The target is glucose-6-phosphate isomerase from Clostridia.

Target sequence: MILGKHFTLEASGLLTFAGGVLAPEPDIRRLADVLPVLYADVPPSDRPLYYMYRGVCLEKDRELYQQHDIRYDITVLLPGTIGKEYIKTVGHFHPLKPHSSETYPEYYEVLDGEAIYLLQKNNRSGEVEEIMAVEAKKGDKVFIPPAYGHVTINPGSQPLVMANLIESHFSSLYGPFREKRGAAYYYLEGEDGKGDFVKNTHYQNSVALKMVAAPNLSQPINIVKNKSLYEAFVAEPEAFKILK

Starting nanobody, numbered sequentially along the chain: EVQLVESGGGVVQPGGSLRLSCAASGFPLYAYEMYWYRQAAGIERELIASIFGESDKNYVDSVKGRFTISRDNSENTMYLQMNSLRAEDTGLYYCARLIDSSGFPYEPISDLPYYWGQGTLVTVSS

Backbone model:
């Protein structure tokens, strides 16, 4: 694991990066920032929920990432719940690429912990056309296809450390999930200590949640199982042109 | 009512600095992605910067390193600090917020509906 040796996860959930790594200060998403998409109505607070390091690379690789307009981000989702709901990202959709009928896709990987990626496709009225929950653990890669918005959930008791490759210049669209108070399902803590998916009734139509383990999904890029997305991109950046 | 009011424009010499403000009312600024656009005479509006939260910031290449977007949630105000200004930065500067969308992919981000301010003029000349 190449990038795993280049940072240390602190007890707070913040990362400390080794020498030779270029990393920004994190964007901190706090409870107050996530309120519009939560299952429960809770008071705003400064409680941190997740940290996003947008544009992490080894110093020697900086020009390669810039040349290809690709960015590698690292996100740490803290464990726990807000009310009964497991900590999750705000979630977003991506815009159309210029002069294209396709939106920008994204590639995720789990570096540590476990994740559920909710992938949701909407119709023109903002109602659900398709929703899938992708279960992923350390080493798994999850491709977010064009047209899908996504929410990441930390269902575990440890911090989730994940990374993504993404086109570096577009702005994400947060409105669709905010307008509907989240994705089509919430993931709530059950009495048996396991999570349960609960329908979000702000969506009018009823679409069944499809559950998939990440290894059972086909991958659009052939990546050696033990290689990170970082390593794969540096070795063959042209293979990732589908992100642009 | 959603309102966006820009201020801070003016005339400045090349190499100078200006700080633009966008006062928002009718919604909590922290909950929305916010944008700065600029429009030079005879040209369509150009997205130049965006912000969500405190540090989820994006810039077009022509302004990176020179412009800084920020917000003050207690004042419900967004800012654009513009340094090392050039003649080509002259134009009308708008702040904007997306009107919520369906998430269905049929329009580019620049064609989506926004709430717009009235704009503030920046002129870079000697």
């Amino acid at each position: 694991m190449i990038l795993g040796k280049h940072f240390t996860l602190e007890a707070s959930g913040l990362l400390t990066f080794a020498g030779g790594v270029l990393a920004p200060e994190p964007d901190i998403r706090r409870l107050a920032d996530v309120l519009p998409v939560l299952y429960a109505d809770v008071p705003p607070s400064d409680r941190p929920l997740y940290y996003m390091y947008r544009g992490v690379c080894l110093e020697k690789d900086r020009e390669l990432y810039q040349q290809h307009d690709i960015r590698y981000d690292i996100t740490v989702l803290l464990p726990g719940t807000i009310g009964k709901e497991y900590i999750k990202t705000v979630g977003h959709f991506h815009p159309l690429k210029p002069h294209s009928s396709e939106t920008y896709p994204e590639y995720y990987e789990v570096l540590d912990g476990e994740a559920i990626y909710l992938l949701q496709k909407n119709n023109r009225s903002g109602e659900v056309e398709e929703i899938m929950a992708v279960e992923a653990k350390k080493g798994d890669k999850v491709f977010i296809p064009p047209a899908y918005g996504h929410v990441t959930i930390n269902p575990g008791s440890q911090p989730l450390v994940m990374a993504n490759l993404i086109e570096s210049h577009f702005s994400s669209l947060y409105g669709p999930f905010r307008e509907k108070r989240g994705a089509a399902y919430y993931y709530l803590e059950g009495e048996d200590g396991k999570g349960d998916f609960v329908k979000n009734t702000h969506y009018q139509n009823s679409v069944a949640l499809k559950m998939v383990a990440a290894p059972n999904l086909s991958q659009p890029i052939n990546i050696v199982k033990n290689k990170s997305l970082y390593e794969a991109f540096v070795a063959e950046p042209e293979a990732f042109k589908i992100l642009k | 009512e959603v309102q966006l009011v820009e201020s801070g424009g003016g005339v400045v010499q090349p190499g100078g600095s200006l700080r633009l403000s966008c006062a928002a009312s009718g919604f909590p600024l922290y909950a929305y992605e916010m944008y700065w656009y600029r429009q030079a005479a005879g040209i369509e509006r150009e997205l130049i910067a965006s912000i969500f939260g405190e540090s989820d910031k994006n810039y077009v290449d022509s302004v990176k390193g020179r412009f800084t977007i920020s917000r003050d949630n207690s004042e419900n105000t967004m800012y654009l600090q513009m340094n090392s200004l050039r003649a080509e930065d002259t134009g009308l500067y708008y702040c904007a917020r997306l009107i919520d969308s369906s998430g269905f992919p049929y329009e580019p981000i620049s064609d989506l509906p926004y709430y717009w301010g009235q704009g503030t003029l920046v002129t870079v000349s000697s």

All structures and outcomes described here are computed predictions, and none has been measured experimentally.

## Position 104

The predicted effect of aspartate in place of Phe104, judged against the starting nanobody, is a reduction in binding. This CDR3 phenylalanine rests against target Asn123 and Arg124, whereas the mutant cannot be placed reliably. A short carboxylate apparently cannot replace the ring's packing, even beside an arginine. The starting design remains the template, the best design so far, on which each mutant is built.

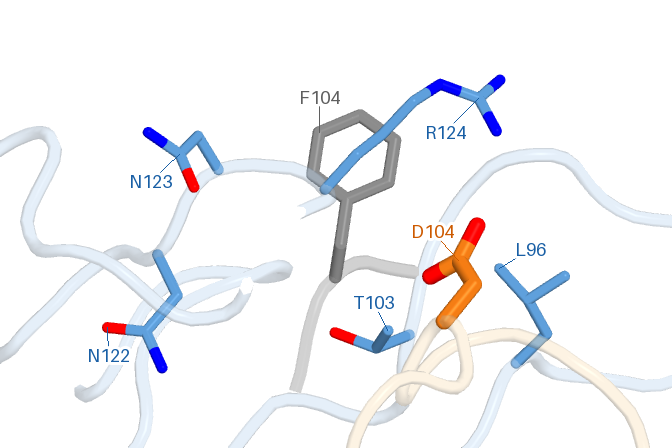
Aspartate (orange) in place of Phe104 (gray), laid onto the template's pose, with target residues including Asn123 and Arg124 in blue. Dashes in these pictures mark polar contacts in a single prediction; the text counts only contacts that most of the models share.

## Position 30

For the mutant with arginine in place of Tyr30, predicted binding improves. The CDR1 tyrosine has no stable partner, while arginine lies against target Ala32 and forms a salt bridge with target Asp33. Its long, positively charged side chain seems well suited to reaching this acidic spot on a helix. The mutant becomes the template.

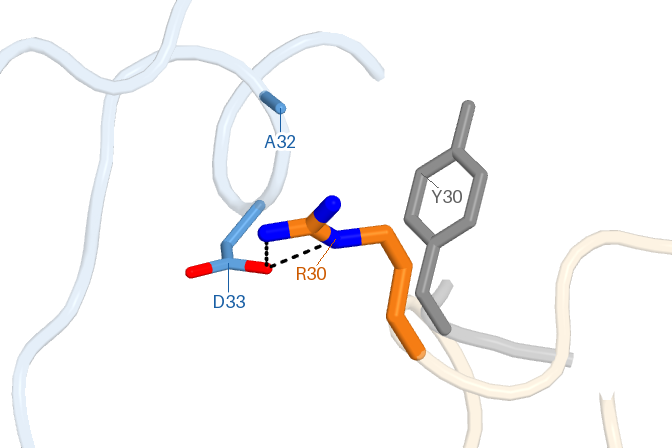
Arginine in place of Tyr30, with target Ala32 and Asp33.

## Position 31

Applied to the template, glycine in place of Ala31 is expected to favor binding. Both residues hydrogen-bond to target Arg178 through their backbone. The gains appear in CDR3, where the Ser101 backbone bonds to target Glu179, and Tyr106 bonds to the backbone of target Asn122 and meets target Asn123. Removing the methyl group may let the loops settle more closely. Gly31 is carried forward.

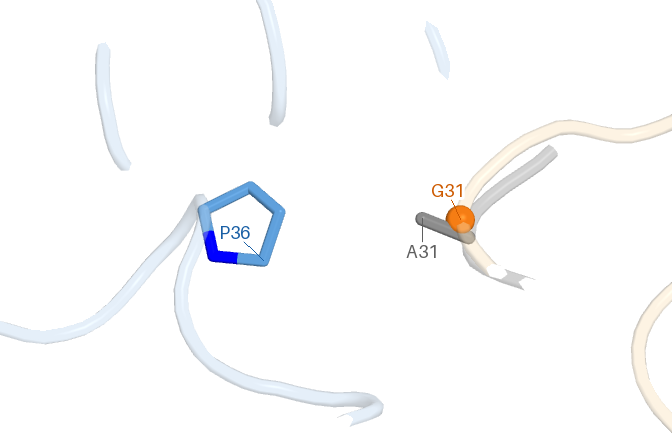
Glycine in place of Ala31, with target Pro36.

## Positions 54, 101 and 103

Introducing arginine in place of Glu54, phenylalanine in place of Ser101 and leucine in place of Gly103 is predicted to lower binding sharply. Residue 54 still only grazes target Asp27, and residue 103 loses its faint contact with target Arg124. Phe101 trades the serine's backbone hydrogen bond for packing against target Leu173, Gly175, Pro176 and Glu179. The binder shifts, separating its Asp56 from target Arg54 and its Tyr106 from target Asn122 and Asn123. Added bulk may be responsible, but no substitution can be singled out, and none is kept.

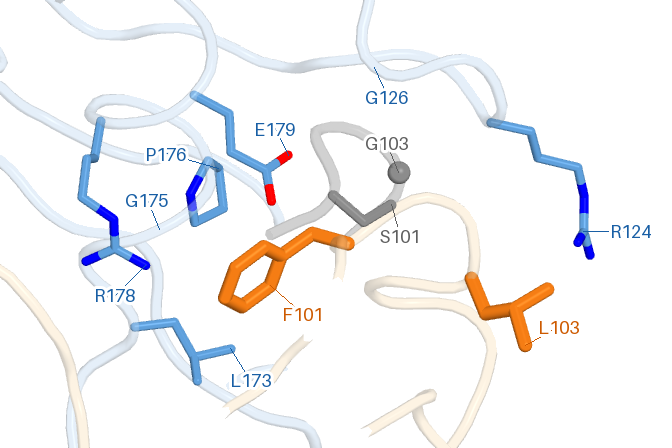
Phenylalanine in place of Ser101 and leucine in place of Gly103, with target residues including Arg124, Leu173, Pro176 and Glu179.

## Position 105

The computed effect of serine in place of Pro105 is a reduction in binding. Proline sits against target Thr103, while serine only brushes that residue and target Phe93, His94, Leu96 and Leu173. A new salt bridge from binder Glu107 to target Arg124 does not compensate, perhaps because proline supplies both nonpolar surface and loop rigidity. The template is unchanged.

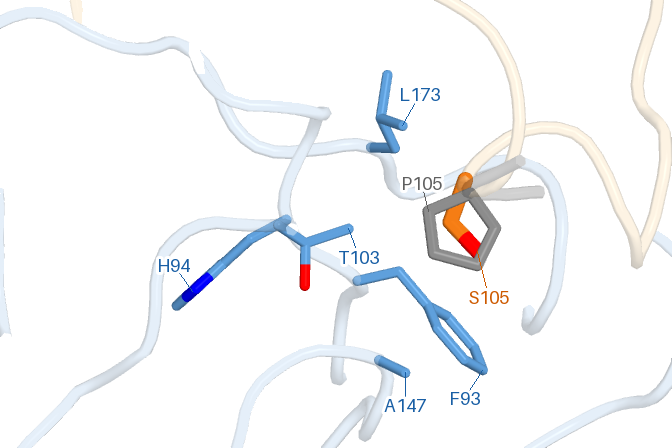
Serine in place of Pro105, with target Phe93, His94, Thr103, Ala147 and Leu173.

## Position 52

With isoleucine in place of Phe52, modelled binding deteriorates greatly. The CDR2 phenylalanine contacts both Arg29 and Tyr174 of the target, but isoleucine reaches only the tyrosine. Binder Ser101 also loses its hydrogen bond to target Glu179. A compact, branched side chain probably cannot span the two partners as a flat ring does. Phe52 stays.

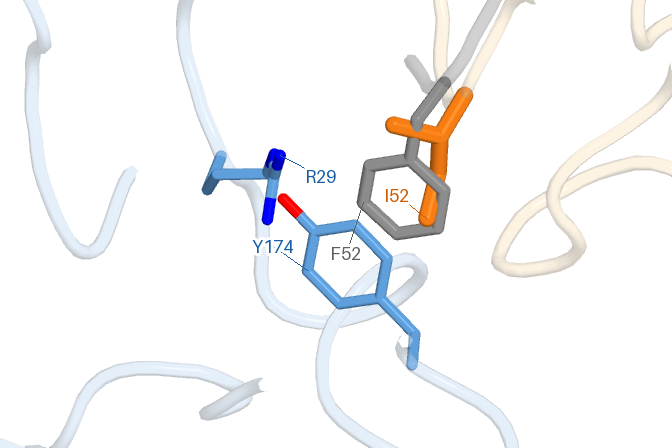
Isoleucine in place of Phe52, with target Arg29 and Tyr174.

## Position 30 revisited

Applied to the template, serine in place of Arg30 is predicted to disfavor binding strongly. The contact with target Ala32 and the salt bridge to target Asp33 both disappear, as does a hydrogen bond from binder Asn58 to target Ser171. Since neither small serine nor bulky tyrosine engages this site, reach combined with positive charge appears to matter. Arg30 is retained.

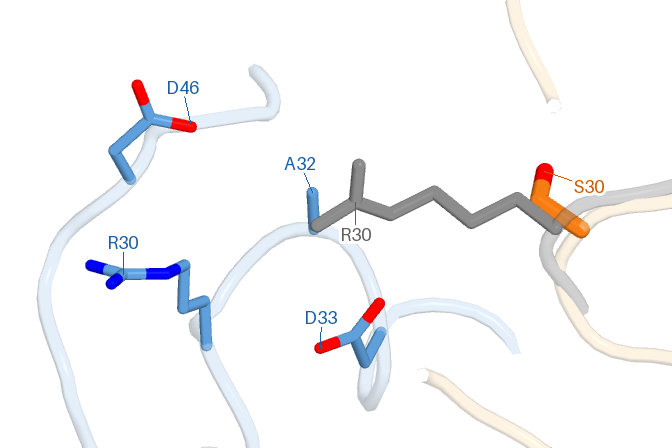
Serine in place of binder Arg30, with the target's Arg30, Ala32, Asp33 and Asp46.

## Position 114

Introducing glycine in place of Tyr114 is expected to lower binding severely. The tyrosine has no consistent contact with the target and the mutant yields no dependable pose, so contacts do not explain the loss. One possibility is that the ring supports the shape of CDR3, which glycine would loosen. The template keeps Tyr114.

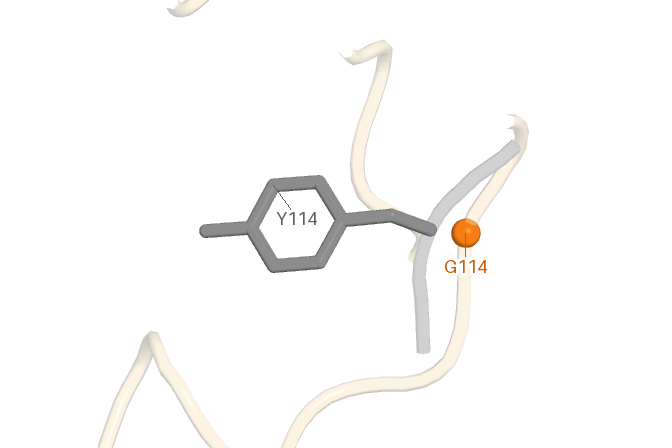
Glycine in place of Tyr114, laid onto the template's pose, with no target residue near enough to draw.

## Position 107

The predicted effect of valine in place of Glu107 is roughly neutral. Glutamate only skims target Leu96 and Arg124 in this template, and valine finds no lasting partner. Contacts from binder Tyr106 to target Asn123 and from binder Ile109 to target Leu173 lapse without evident cost. The position seems tolerant, but the substitution is not adopted.

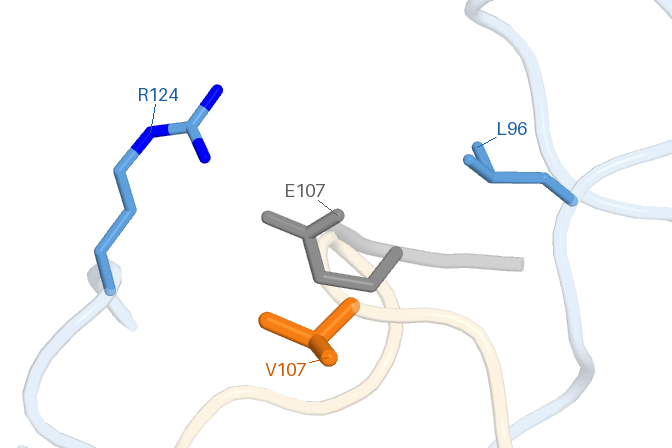
Valine in place of Glu107, with target Leu96 and Arg124.

## Positions 54, 58 and 103

For the mutant with asparagine in place of Glu54, histidine in place of Asn58 and valine in place of Gly103, predicted binding improves. Residue 54 remains in marginal contact with target Asp27. His58 keeps the hydrogen bond to the backbone of target Phe170 and gives up the one to target Ser171, but lays its ring against both residues and target His169. Val103 meets target Pro176, whereas glycine only grazed target Arg124.

Elsewhere, binder Phe104 gains packing against target Asn123 and Arg124 as binder Tyr106 loses it, and binder Ser101 now touches target Glu179 without a hydrogen bond. The added packing plausibly explains the gain, although individual contributions cannot be separated. All three substitutions enter the template.

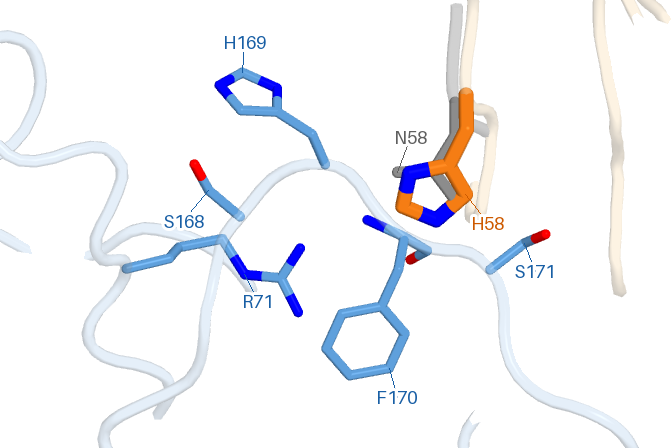
Histidine in place of Asn58, with target residues including His169, Phe170 and Ser171.

## Positions 50, 100 and 106

Applied together, tyrosine in place of Ser50, glycine in place of Asp100 and isoleucine in place of Tyr106 strongly disfavor computed binding. In the template, Ser50 hydrogen-bonds to target Ser171, and Asp100 forms a salt bridge with target Arg178. Binder Tyr106 nestles against target Phe93, Thr103 and Ala147 and bonds to the target backbone at Asn122 and Ala147. The mutant has no trustworthy pose, and disruption at any of these sites could be the cause. It is set aside.

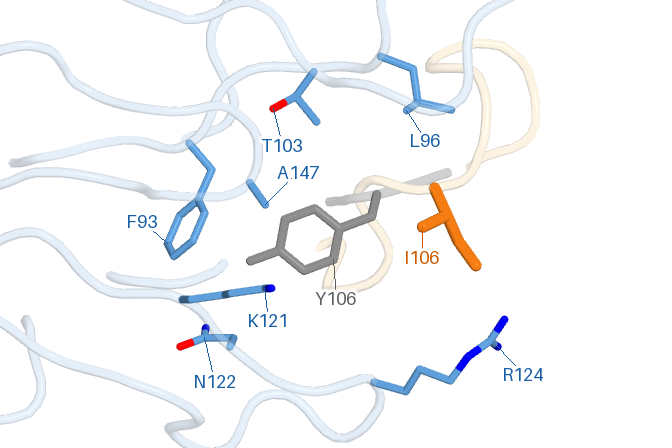
Isoleucine in place of Tyr106, with target residues including Phe93, Thr103, Asn122 and Ala147.

## Position 106

Introducing tryptophan in place of Tyr106 is predicted to lower binding greatly. Tryptophan lies against target Asn123 and Arg124, abandoning the tyrosine's site by target Phe93, Thr103 and Ala147 and its hydrogen bonds to the backbone. Binder Phe104, Pro105 and Leu112 also lose packing. The site probably suits a smaller ring bearing a hydroxyl, so aromatic character alone is insufficient. Tyr106 stays.

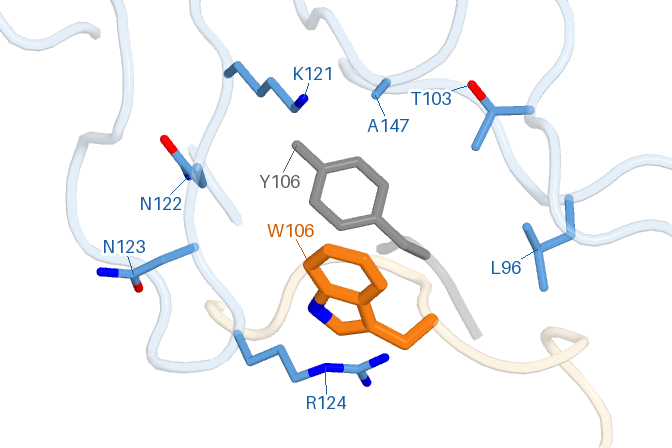
Tryptophan in place of Tyr106, with target residues including Thr103, Asn123, Arg124 and Ala147.

## Position 58

The modelled effect of glutamate in place of His58 is a large reduction in binding. Glutamate still touches target His169 but loses the packing with target Phe170 and Ser171, along with the backbone hydrogen bond. Binder Asp56 also parts from target Arg54. Histidine and asparagine can both donate a hydrogen bond, which a carboxylate cannot, and this may underlie the difference. His58 is retained.

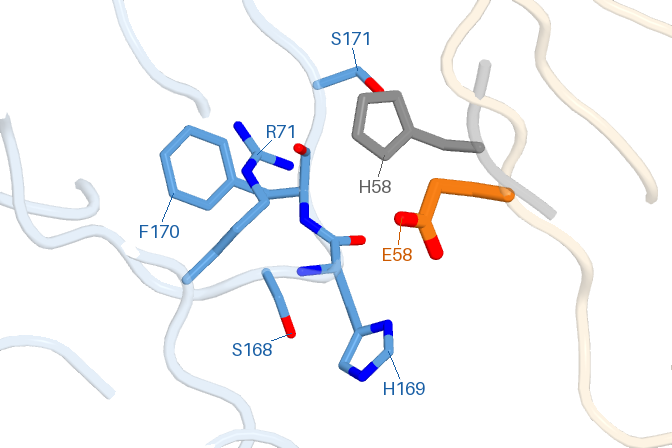
Glutamate in place of His58, with target residues including His169, Phe170 and Ser171.

## Position 52 revisited

With methionine in place of Phe52, binding is expected to deteriorate. Methionine keeps the contact with target Tyr174 and adds target Ser171, but misses target Arg29. Binder Arg30 and Pro105 lose their packing with target Ala32 and Pro176, respectively. Isoleucine also misses target Arg29, which suggests that an aromatic face against this arginine is valuable. The template keeps Phe52.

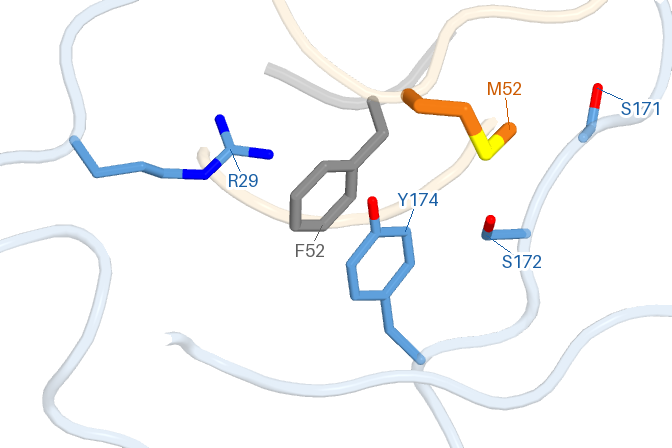
Methionine in place of Phe52, with target Arg29, Ser171, Ser172 and Tyr174.

## Positions 33, 56 and 108

Applied to the template, phenylalanine in place of Glu33, lysine in place of Asp56 and alanine in place of Pro108 are predicted to disfavor binding heavily. Binder Glu33 forms a salt bridge with target Arg178 and bonds to the target backbone at Tyr174 and Gly175, while binder Asp56 and Pro108 rest against target Arg54 and Leu96, respectively. The mutant cannot be positioned with confidence. Removing acids beside target arginines is a plausible cause, though no substitution is isolated. None is carried forward.

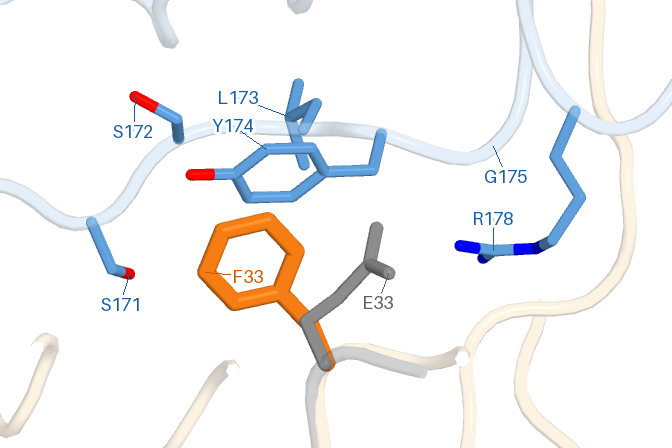
Phenylalanine in place of Glu33, laid onto the template's pose, with target residues including Tyr174, Gly175 and Arg178.

## Position 32

Introducing glutamine in place of Tyr32 sharply lowers predicted binding. The tyrosine lies against target Arg178, which binder Gly31, Glu33 and Asp100 also engage. The mutant's pose is uncertain, but glutamine presumably lacks the broad surface that helps enclose this arginine. Tyr32 stays.

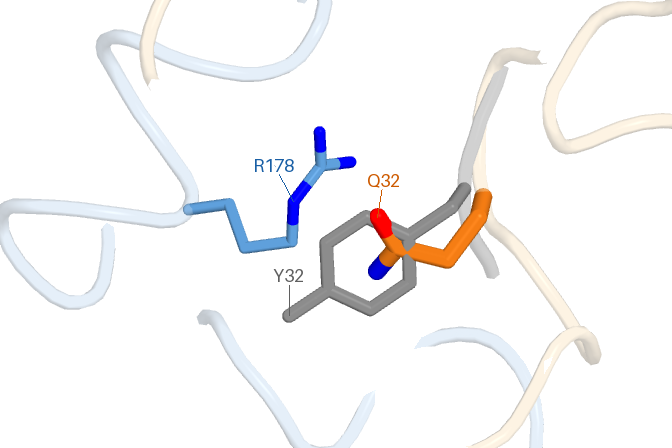
Glutamine in place of Tyr32, laid onto the template's pose, with target Arg178.

## Position 101

The expected effect of lysine in place of Ser101 is a large reduction in binding. Both residues touch target Glu179, and lysine forms no salt bridge despite its opposite charge. Binder Asp100 no longer sits close to the like charge of that glutamate, but binder Pro105 loses contact with target Pro176, and binder Tyr106 with target Phe93. A large side chain may disturb CDR3 here, as the mutant containing Phe101 also hints. The template is unchanged.

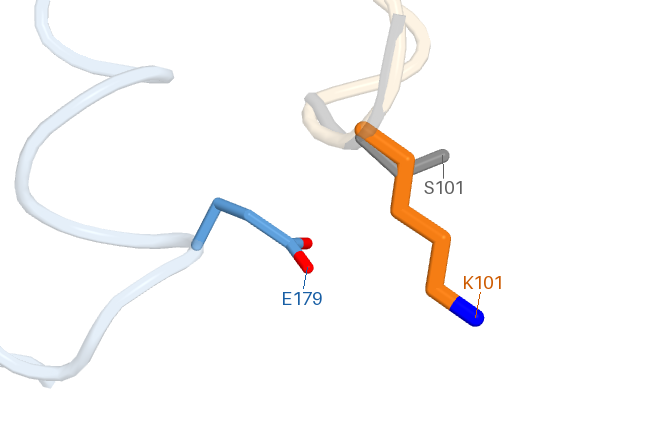
Lysine in place of Ser101, with target Glu179.

## The resulting design

The best design overall carries arginine in place of Tyr30, glycine in place of Ala31, asparagine in place of Glu54, histidine in place of Asn58 and valine in place of Gly103. It is predicted to bind far better than the starting nanobody, and its interface is modelled with confidence.

Final sequence: EVQLVESGGGVVQPGGSLRLSCAASGFPLRGYEMYWYRQAAGIERELIASIFGNSDKHYVDSVKGRFTISRDNSENTMYLQMNSLRAEDTGLYYCARLIDSSVFPYEPISDLPYYWGQGTLVTVSS

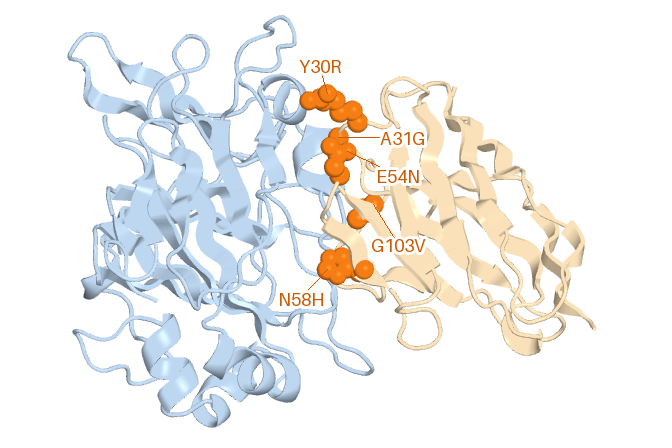
The whole final complex, with the target in pale blue, the binder in pale orange and the side chains that differ from the start as orange spheres.

The predictions favor a binder that surrounds target Arg178, using glycine at 31, an aromatic ring at 32 and acids at 33 and 100, although the acids are varied only alongside other substitutions. They also favor a long, positive side chain at 30 for target Asp33, phenylalanine at 52 between target Arg29 and Tyr174, and a hydrogen-bond donor such as histidine at 58. In CDR3, they prefer a small residue at 101, phenylalanine at 104, proline at 105 and tyrosine at 106, with valine accommodated at 103.

The models argue against acids at 58 or 104, aliphatic replacements at 52, larger side chains at 101 or 106, and glycine at 114, even though that position makes no steady contact with the target.